Researcher: Our starting design is an antibody Fv against a DsrE family protein from Archaeoglobaceae.

Target: MISIIIHSGEWDRIYHAFSIASTYSALDKKVKVFLTYWAIETIVRGKFDCGSEEKNEKIRKGMEEGKIKTLDEMIKLGKEFGNLEIIICSGSMEVLGIKEEELPDWVDRVGGLAEQLMEAEKVIFV

Starting design: VH: QVQLVQSGAEVKKPGASVKVSCKASGYTSTDYYMHWVRQAPGQGLEWMGRILVLLNVTKYAPRLQDRVTMTRDTSTSTVYMELSSLRSEDTAVYYCARFDLDDLPFSLYWGQGTTVTVSS VL: DVVMTQSPLSLPVTLGQPASISCKSSQSRPNGRNAFYINWFQQRPGQSPRRLIYEGSKRDSGVPDRFSGSGSGTDFTLKISRVEAEDVGVYYCMQTMNTVRTFGQGTRLEIK

The predicted pose of the binder on its target:
């Protein structure tokens, strides 16, 4: 199992982390994405912020021109391959005051870091 | 609209093999799954497996994985399903089902079905 | 393998009345939001299957709004608010929780 821990709230980092996850899923590798803190906030609030307006403009243009998938498209692609599980950090949700009913429908469960790391053969931190 | 055309009906003896083709026409890309689903007479649907055409990655139902092989020919937009060591319970209609991965929601197209009869 | 169990297997319904088809999975994910992985298919007599519902509750293109899907945990439901003559056929649930897909055994819907 490959663990990808997403901490960053920057949209482009979250996007590419899911691109890695979806590629592993396509290659028939079990992958678990663990969303923490600012990644959760960005996803739940639907924010588009890559950390600077210059980056925002470049990414937005790429999406408008069809060169970049939406985040939903990337995630659902990884789900369709059948090897992607997405977990939200329970501690991060408590700190952020985010309730389970606010989560996107593609979130599989709420969980803790210890269970993720115990099973992981490889950990990628974003 | 994508249209899927499967090869014609086949009659086989036990122990033989069958290879069914599924060819796409219309707009097509290589970023898709081809699933294979069979249905024995009067029975329900059984998922056999899939091939991710872009990456040539396969997954088969555990019951069938020793006997089924799925291949692709991207130059002709054709996917093949081969089932070996045929038994009478393999008598069924075999469907290909194309699952496009280009845009949400992912579109699903079905072939017309291919009847395979296994008899002595 | 995840086993999908449908009930009823035969469903006679009067035209214009509601119908409900149940599907139960043999496995769930802990605290699981399993409905996302449930699809529903319709097979009319003599035809290839057609997807009705994906992601548990979303209607596929061209599917009438009288069809709805719901569920949680291991229990999932397809509802038809008012059955029409064209709804005759067999209905299947299917799970996509892993790379191995499995169908329920089917529910034959018939007009009384």
């Amino acid at each position: 199992m490959i663990s990808i821990i997403i901490h960053s709230g920057e949209w482009d980092r979250i996007y590419h982390a899911f691109s890695i996850a979806s590629t592993y899923s396509a290659l028939d590798k079990k992958v678990k994405v663990f969303l923490t803190y600012w990644a959760i906030e960005t996803i739940v609030r639907g924010k588009f912020d890559c950390g600077s307006e210059e980056k925002n403009e470049k990414i937005r243009k790429g999406m408008e021109e069809g060169k970049i998938k939406t985040l939903d498209e990337m995630i659902k692609l990884g789900k369709e391959f059948g090897n992607l599980e997405i977990i939200i950090c329970s501690g991060s949700m408590e700190v952020l005051g985010i309730k389970e009913e606010e989560l996107p429908d593609w979130v599989d469960r709420v969980g803790g870091l210890a269970e993720q790391l115990m099973e992981a053969e490889k950990v990628i931190f974003v | 609209q994508v249209q899927l055309v499967q090869s014609g009906a086949e009659v086989k003896k036990p122990g033989a093999s069958v290879k069914v083709s599924c060819k796409a026409s219309g707009y097509t890309s290589t970023d898709y799954y081809m699933h294979w689903v069979r249905q024995a007479p009067g029975q329900g649907l059984e998922w056999m497996g899939r091939i991710l055409v872009l990456l040539n990655v396969t997954k088969y139902a555990p019951r069938l994985q020793d006997r089924v092989t799925m291949t692709r020919d991207t130059s002709t937009s054709t996917v093949y399903m081969e089932l070996s060591s045929l038994r009478s319970e393999d008598t069924a209609v075999y469907y290909c089902a194309r699952f496009d991965l280009d845009d949400l929601p992912f579109s699903l197209y079905w072939g017309q079905g291919t009847t395979v009869t296994v008899s002595s | 393998d995840v086993v999908m169990t449908q009930s009823p297997l035969s469903l006679p319904v009067t035209l214009g009345q509601p119908a409900s088809i149940s599907c139960k999975s043999s496995q769930s994910r802990p605290n699981g939001r399993n409905a996302f992985y449930i699809n529903w298919f319709q097979q009319r007599p003599g035809q290839s299957p057609r997807r009705l519902i994906y992601e548990g509750s979303k209607r596929d293109s061209g599917v009438p709004d009288r069809f709805s899907g719901s569920g949680s945990g291991t229990d999932f439901t397809l509802k038809i608010s008012r059955v029409e003559a064209e709804d005759v056929g067999v209905y299947y649930c299917m799970q996509t929780m892993n790379t191995v897909r499995t169908f329920g055994q089917g529910t034959r819907l018939e007009i009384k």

How does it sit?

Modeller: All structures and binding effects here are computed, not measured. Numbering is sequential along each chain, and I label binder residues heavy or light. The heavy loops cover target Leu77, Glu80 and Phe81 on a helix. Light Glu55 and Arg101 form salt bridges with target Lys76 and Glu80 respectively, while light CDR1 reaches target Lys79 and the loop around Asp108.

Researcher: Would you expect heavy tyrosine 33 to leucine, with light arginine 33 to aspartate, to help engagement?

Modeller: No, predicted engagement seems unaffected, so the parent sequence stays. Leucine keeps tyrosine's packing against target Glu80 and Phe81. Aspartate loses arginine's hydrogen bonds to the target's Pro104, Val107 and Asp108 backbone, but new bonds from light Thr99 may compensate.

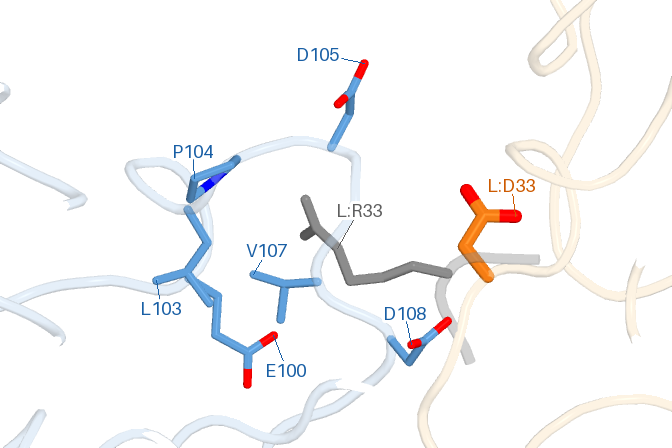
Light arginine 33 (gray) to aspartate (orange), with target Pro104, Val107 and Asp108 in blue. The close-ups each come from a single predicted structure, whose polar contacts are dashed; the discussion ignores those that don't recur across predictions.

Researcher: Is binding better after heavy arginine 50 to phenylalanine, light arginine 29 to asparagine and light glutamate 55 to histidine?

Modeller: No, it's predicted to be far worse. The mutant has no reliable pose to inspect. The original residues respectively bond to the target's helix backbone and pair with its Asp108 and Lys76, so removing them together probably costs too much polar anchoring.

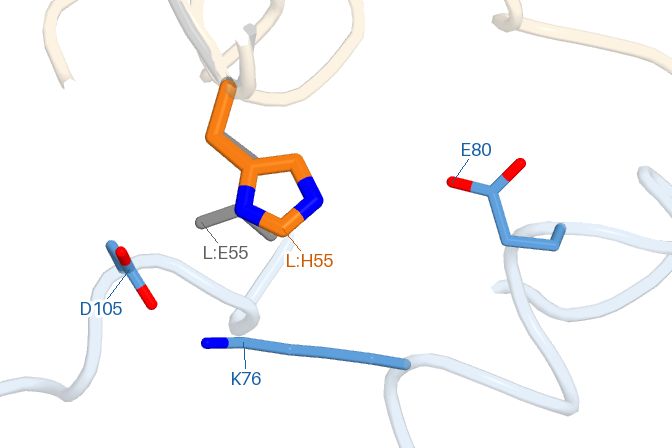
Light glutamate 55 to histidine, with target Lys76, Glu80 and Asp105.

Researcher: In which direction do heavy valine 57 to tyrosine and heavy phenylalanine 106 to tyrosine push binding?

Modeller: Downward, in the prediction. Heavy Tyr57 reaches target Leu27 and Asp28, which valine does not. Heavy Tyr106 bonds to the target's Glu73 backbone, but both it and heavy Leu104 lose their packing against target Lys76. That loss may outweigh the additions.

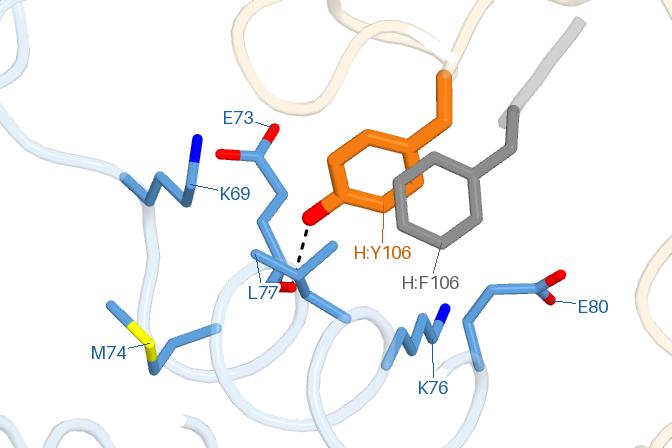
Heavy phenylalanine 106 to tyrosine, with target Glu73, Lys76 and Leu77.

Researcher: After heavy aspartate 103 to lysine and light threonine 99 to proline, does it bind more or less avidly?

Modeller: More avidly, the modelling suggests, and this becomes the parent sequence. Lysine only grazes target Glu73, but removes a negative charge beside it. Proline extends threonine's packing from target Gly82 to Asn83. Either could explain the gain.

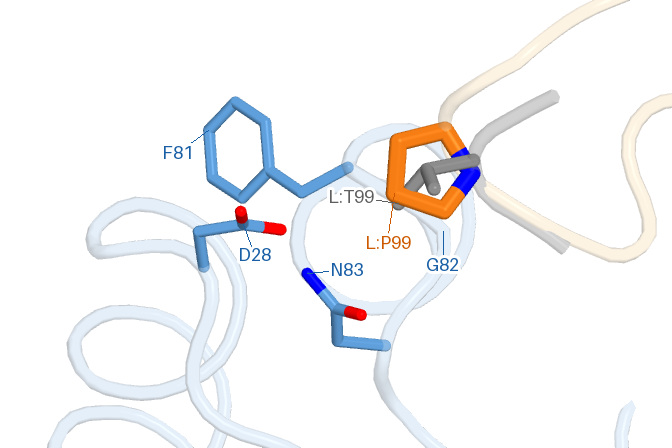
Light threonine 99 to proline, with target Gly82 and Asn83.

Researcher: Rank heavy leucine 52 to tyrosine, heavy leucine 104 to aspartate and light asparagine 98 to glutamine, together, against the parent sequence.

Modeller: The parent sequence is predicted to bind more strongly. Heavy Tyr52 adds contact with target Ala26, and light Gln98 stays peripheral. Heavy Asp104 gains a salt bridge to target Lys76 but gives up leucine's packing there and on target Asp72. Nonpolar cover may matter more, though no substitution is isolated.

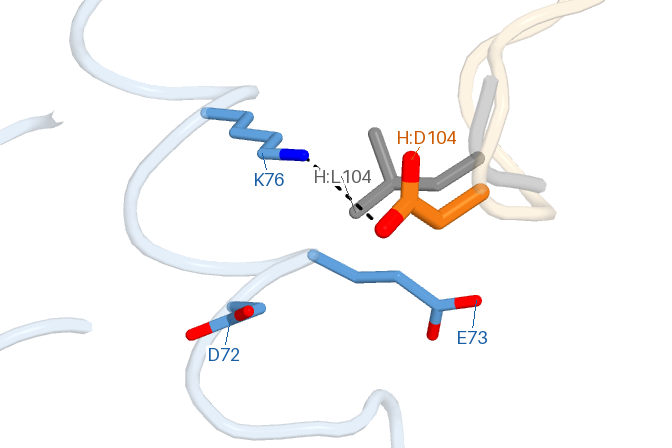
Heavy leucine 104 to aspartate, with target Asp72, Glu73 and Lys76.

Researcher: Would you expect heavy phenylalanine 106 to proline to help?

Modeller: No, it's expected to hinder engagement. Phenylalanine lies against target Lys76 and Leu77, whereas proline makes no lasting contact, and heavy Leu104 loses packing too. The aromatic ring probably both covers the helix and supports its own loop.

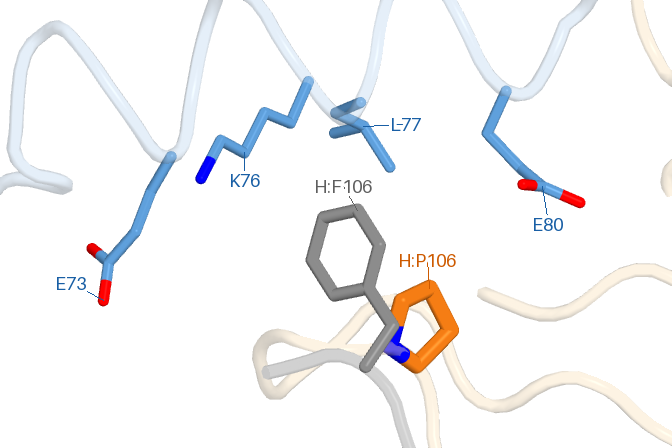
Heavy phenylalanine 106 to proline, with target Lys76 and Leu77.

Researcher: Is binding better after heavy phenylalanine 99 to leucine, or not?

Modeller: Better, yes, as modelled, and it carries forward. Both side chains rest against target Glu80, and heavy Leu101 loses contact with target Phe81, so the contacts don't explain the gain.

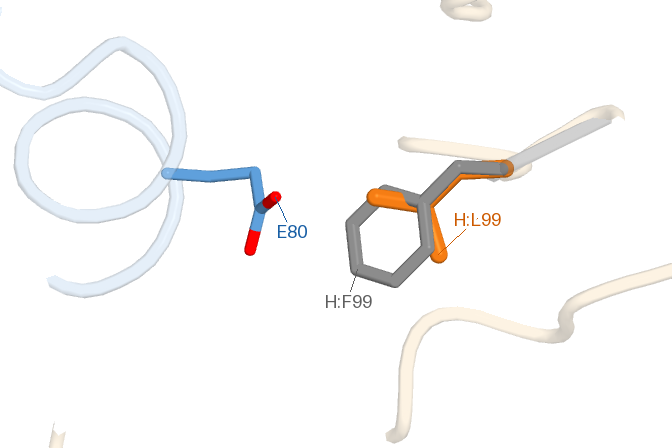
Heavy phenylalanine 99 to leucine, with target Glu80.

Researcher: Which way do heavy tyrosine 33 to leucine and light asparagine 31 to tyrosine push binding?

Modeller: Upward, by prediction, so both join the parent sequence. Heavy Leu33 keeps target Phe81 but leaves Glu80, while light Tyr31, like asparagine, hardly meets the target. The benefit may be indirect: heavy Leu101 regains target Phe81 and bonds through its backbone to target Lys69, and heavy Lys59 reaches target Asp28.

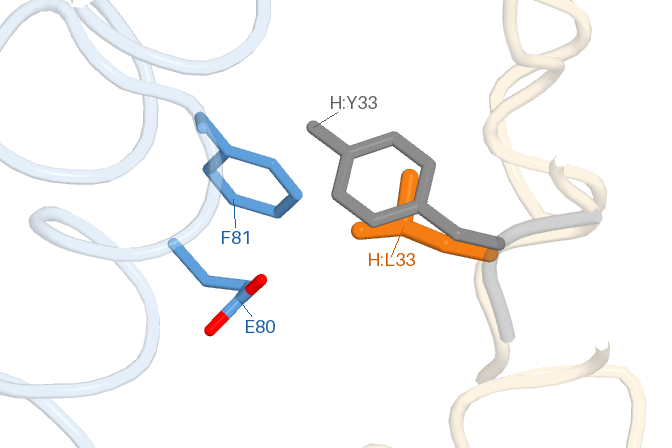
Heavy tyrosine 33 to leucine, with target Glu80 and Phe81.

Researcher: After heavy leucine 99 to lysine and light phenylalanine 36 to tyrosine, is binding more or less avid?

Modeller: Apparently neither; computed binding looks unchanged, and neither is kept. Tyrosine preserves phenylalanine's contacts. Lysine adds a salt bridge to target Glu80, perhaps offset by the cost of stripping water from its charge.

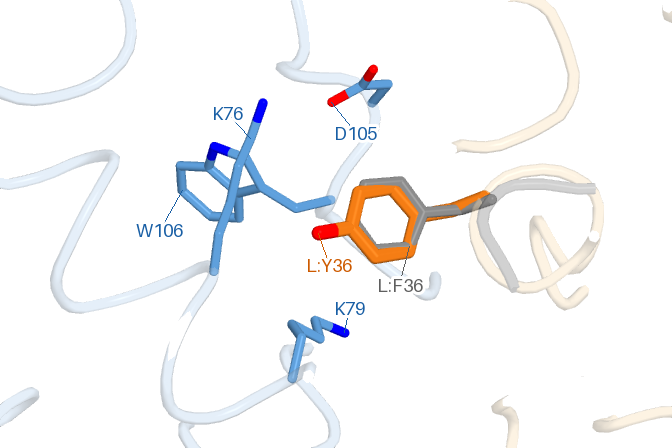
Light phenylalanine 36 to tyrosine, with target Lys76, Lys79, Asp105 and Trp106.

Researcher: Which binds more strongly, the parent sequence or a light-chain mutant with proline 30 to alanine, tyrosine 37 to lysine and asparagine 98 to serine?

Modeller: The parent sequence, by prediction. Light Ala30 gains contact with target Asp108, and light Ser98 remains marginal. Light Lys37 pairs with that aspartate, but light Arg29 stops doing so. Lysine also replaces tyrosine's packing and hydrogen bond at target Lys79 with a like charge, a plausible penalty.

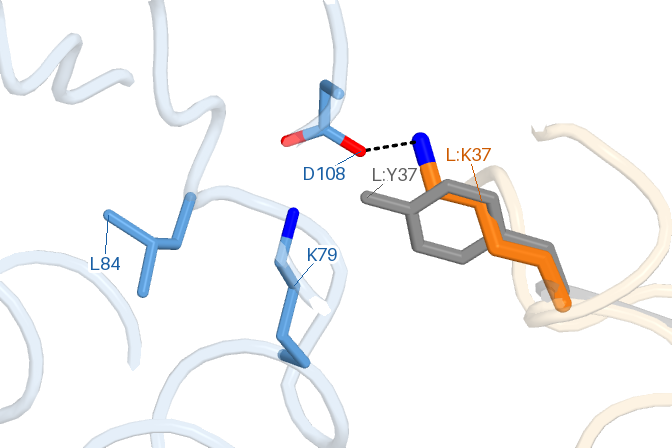
Light tyrosine 37 to lysine, with target Lys79 and Asp108.

Researcher: Should heavy leucine 101 to valine with light proline 30 to tyrosine help engagement?

Modeller: No, modelled engagement is about the same, and the parent sequence stands. The shorter valine keeps target Leu77 but loses Phe81, while tyrosine gains packing against target Asp108. These may cancel.

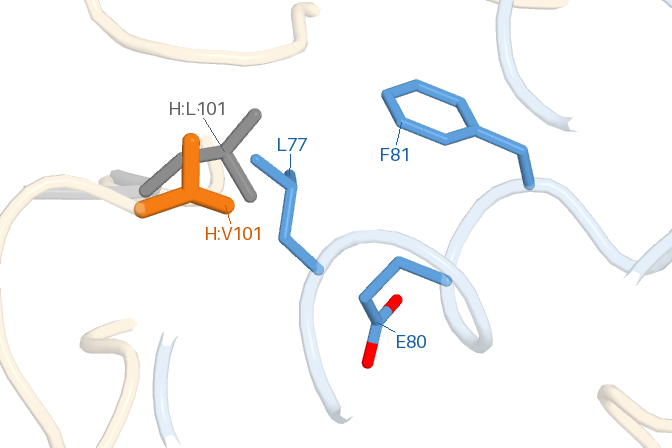
Heavy leucine 101 to valine, with target Leu77, Glu80 and Phe81.

Researcher: Is binding better after tyrosine 37 to threonine, asparagine 98 to aspartate and arginine 101 to histidine, all light?

Modeller: No, the prediction is far worse. Threonine loses tyrosine's hold on target Lys79 and Asp108, and histidine loses arginine's salt bridge and hydrogen bond to target Glu80. Aspartate stays at the margin, so I suspect the lost anchors.

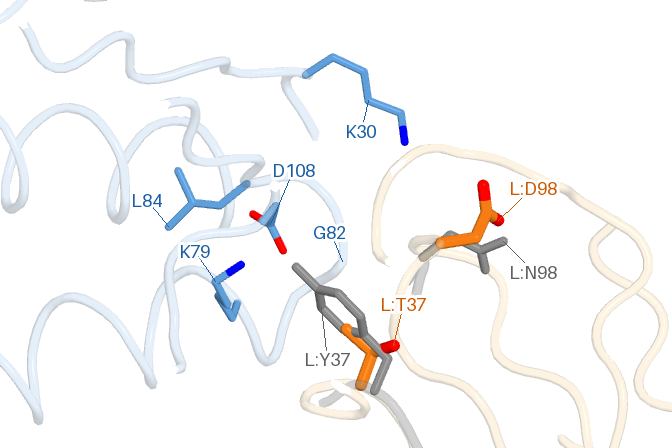
Light tyrosine 37 to threonine and asparagine 98 to aspartate, with target Lys30, Lys79, Gly82 and Asp108.

Researcher: In which direction do heavy arginine 50 to leucine and light glutamate 55 to threonine push binding?

Modeller: Sharply downward, as computed. Neither replacement holds onto the target. Heavy Arg50 only brushes it in this parent sequence, so losing light Glu55's salt bridge to target Lys76 is the more visible explanation. However, these positions only change together, so either could matter.

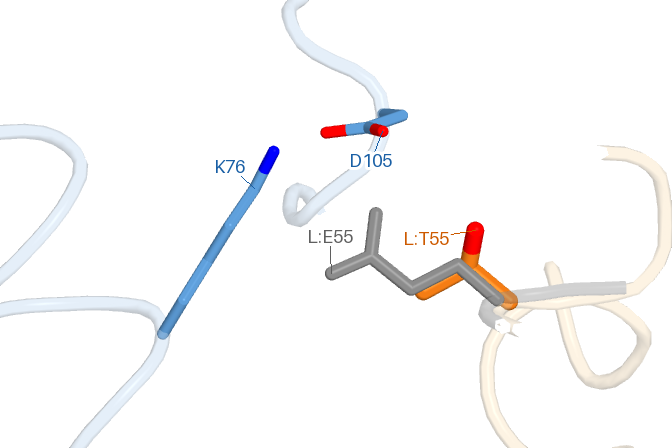
Light glutamate 55 to threonine, with target Lys76 and Asp105.

Researcher: After light proline 99 to alanine, does it bind more or less avidly?

Modeller: Neither, in the prediction, and proline stays. Alanine merely skims target Gly82 and Asn83, suggesting that proline's packing there contributes little. That hints that heavy Lys103 drives their earlier joint gain, without proving it.

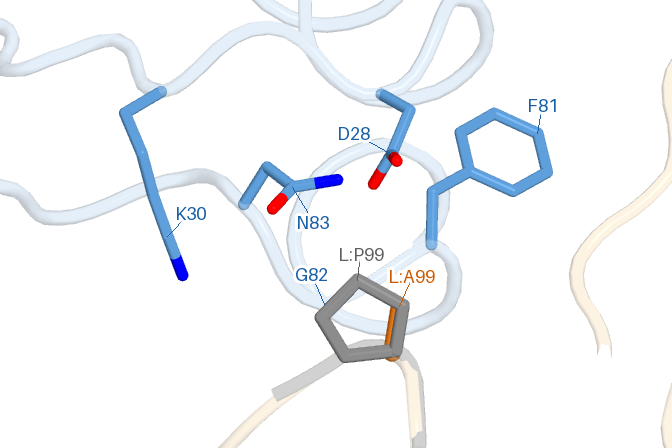
Light proline 99 to alanine, with target Gly82 and Asn83.

Researcher: Rank a heavy-chain mutant with leucine 52 to tyrosine, valine 57 to tyrosine and aspartate 102 to serine against the parent sequence.

Modeller: The mutant is predicted to be stronger and becomes the parent sequence. Heavy Tyr52 keeps target Phe81 and adds Ala26. Heavy Tyr57 turns a glancing contact into packing against target Leu27 and Asp28, with a hydrogen bond to that leucine's backbone. Serine, like aspartate, scarcely engages. The broader coverage may help, and each tyrosine's earlier setback may reflect its companion substitutions.

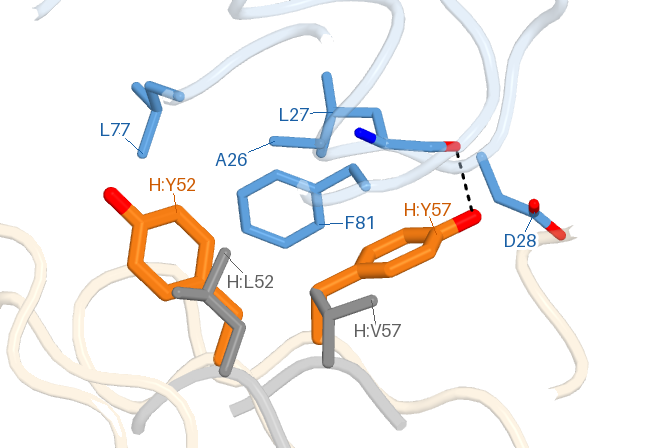
Heavy leucine 52 and valine 57 to tyrosine, with target Ala26, Leu27, Asp28 and Phe81.

Researcher: Would you expect light glycine 32 to phenylalanine and light tyrosine 37 to glutamine to help?

Modeller: No, they're expected to hinder engagement. Phenylalanine packs against target Asp108 and Arg109 but forfeits glycine's backbone hydrogen bond to that aspartate. Glutamine loses tyrosine's contact with target Lys79, and light Arg29 loses its hydrogen bonds, suggesting a less well seated loop.

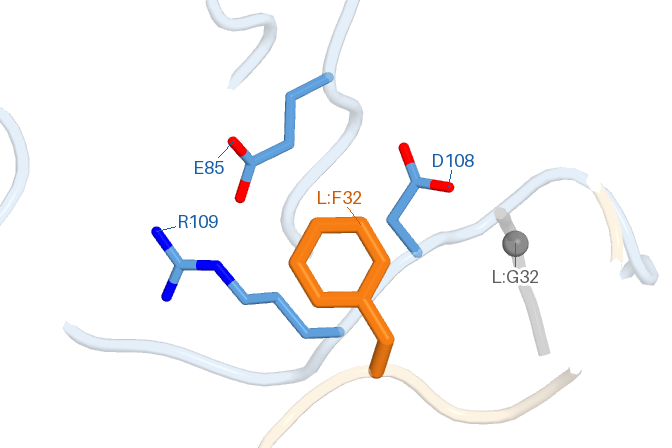
Light glycine 32 to phenylalanine, with the old binder laid onto the new pose, beside target Glu85, Asp108 and Arg109.

Researcher: Which design is best overall?

Modeller: The current parent sequence, predicted to bind far better than the start. It carries heavy Leu33, Tyr52, Tyr57, Leu99, Ser102 and Lys103, plus light Tyr31 and Pro99.

Final design: VH: QVQLVQSGAEVKKPGASVKVSCKASGYTSTDYLMHWVRQAPGQGLEWMGRIYVLLNYTKYAPRLQDRVTMTRDTSTSTVYMELSSLRSEDTAVYYCARLDLSKLPFSLYWGQGTTVTVSS VL: DVVMTQSPLSLPVTLGQPASISCKSSQSRPYGRNAFYINWFQQRPGQSPRRLIYEGSKRDSGVPDRFSGSGSGTDFTLKISRVEAEDVGVYYCMQTMNPVRTFGQGTRLEIK

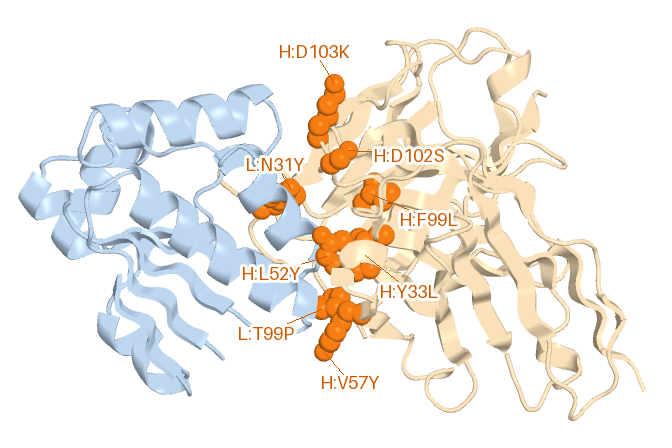
The final complex, with the target pale blue, the binder pale orange and side chains that differ from the start as orange spheres.

Researcher: What does this target want from a binder?

Modeller: The predictions favor nonpolar cover over the target's Lys76, Leu77 and Phe81, supplied by heavy Phe106 and leucines at heavy 33, 101 and 104. They favor complementary charges alongside: light Glu55 for target Lys76, and light Arg101 for target Glu80. Leucine beats phenylalanine at heavy 99, and tyrosines suit the flanks, with light 37 against target Lys79 and heavy 52 and 57 around target Ala26 to Asp28.

They argue for keeping heavy Arg50 and light Gly32, and against acids at heavy 103 or 104, proline at heavy 106, or replacing light Tyr37. Most of these preferences are inferred from combined substitutions; those at heavy 99 and 106 have the most direct support.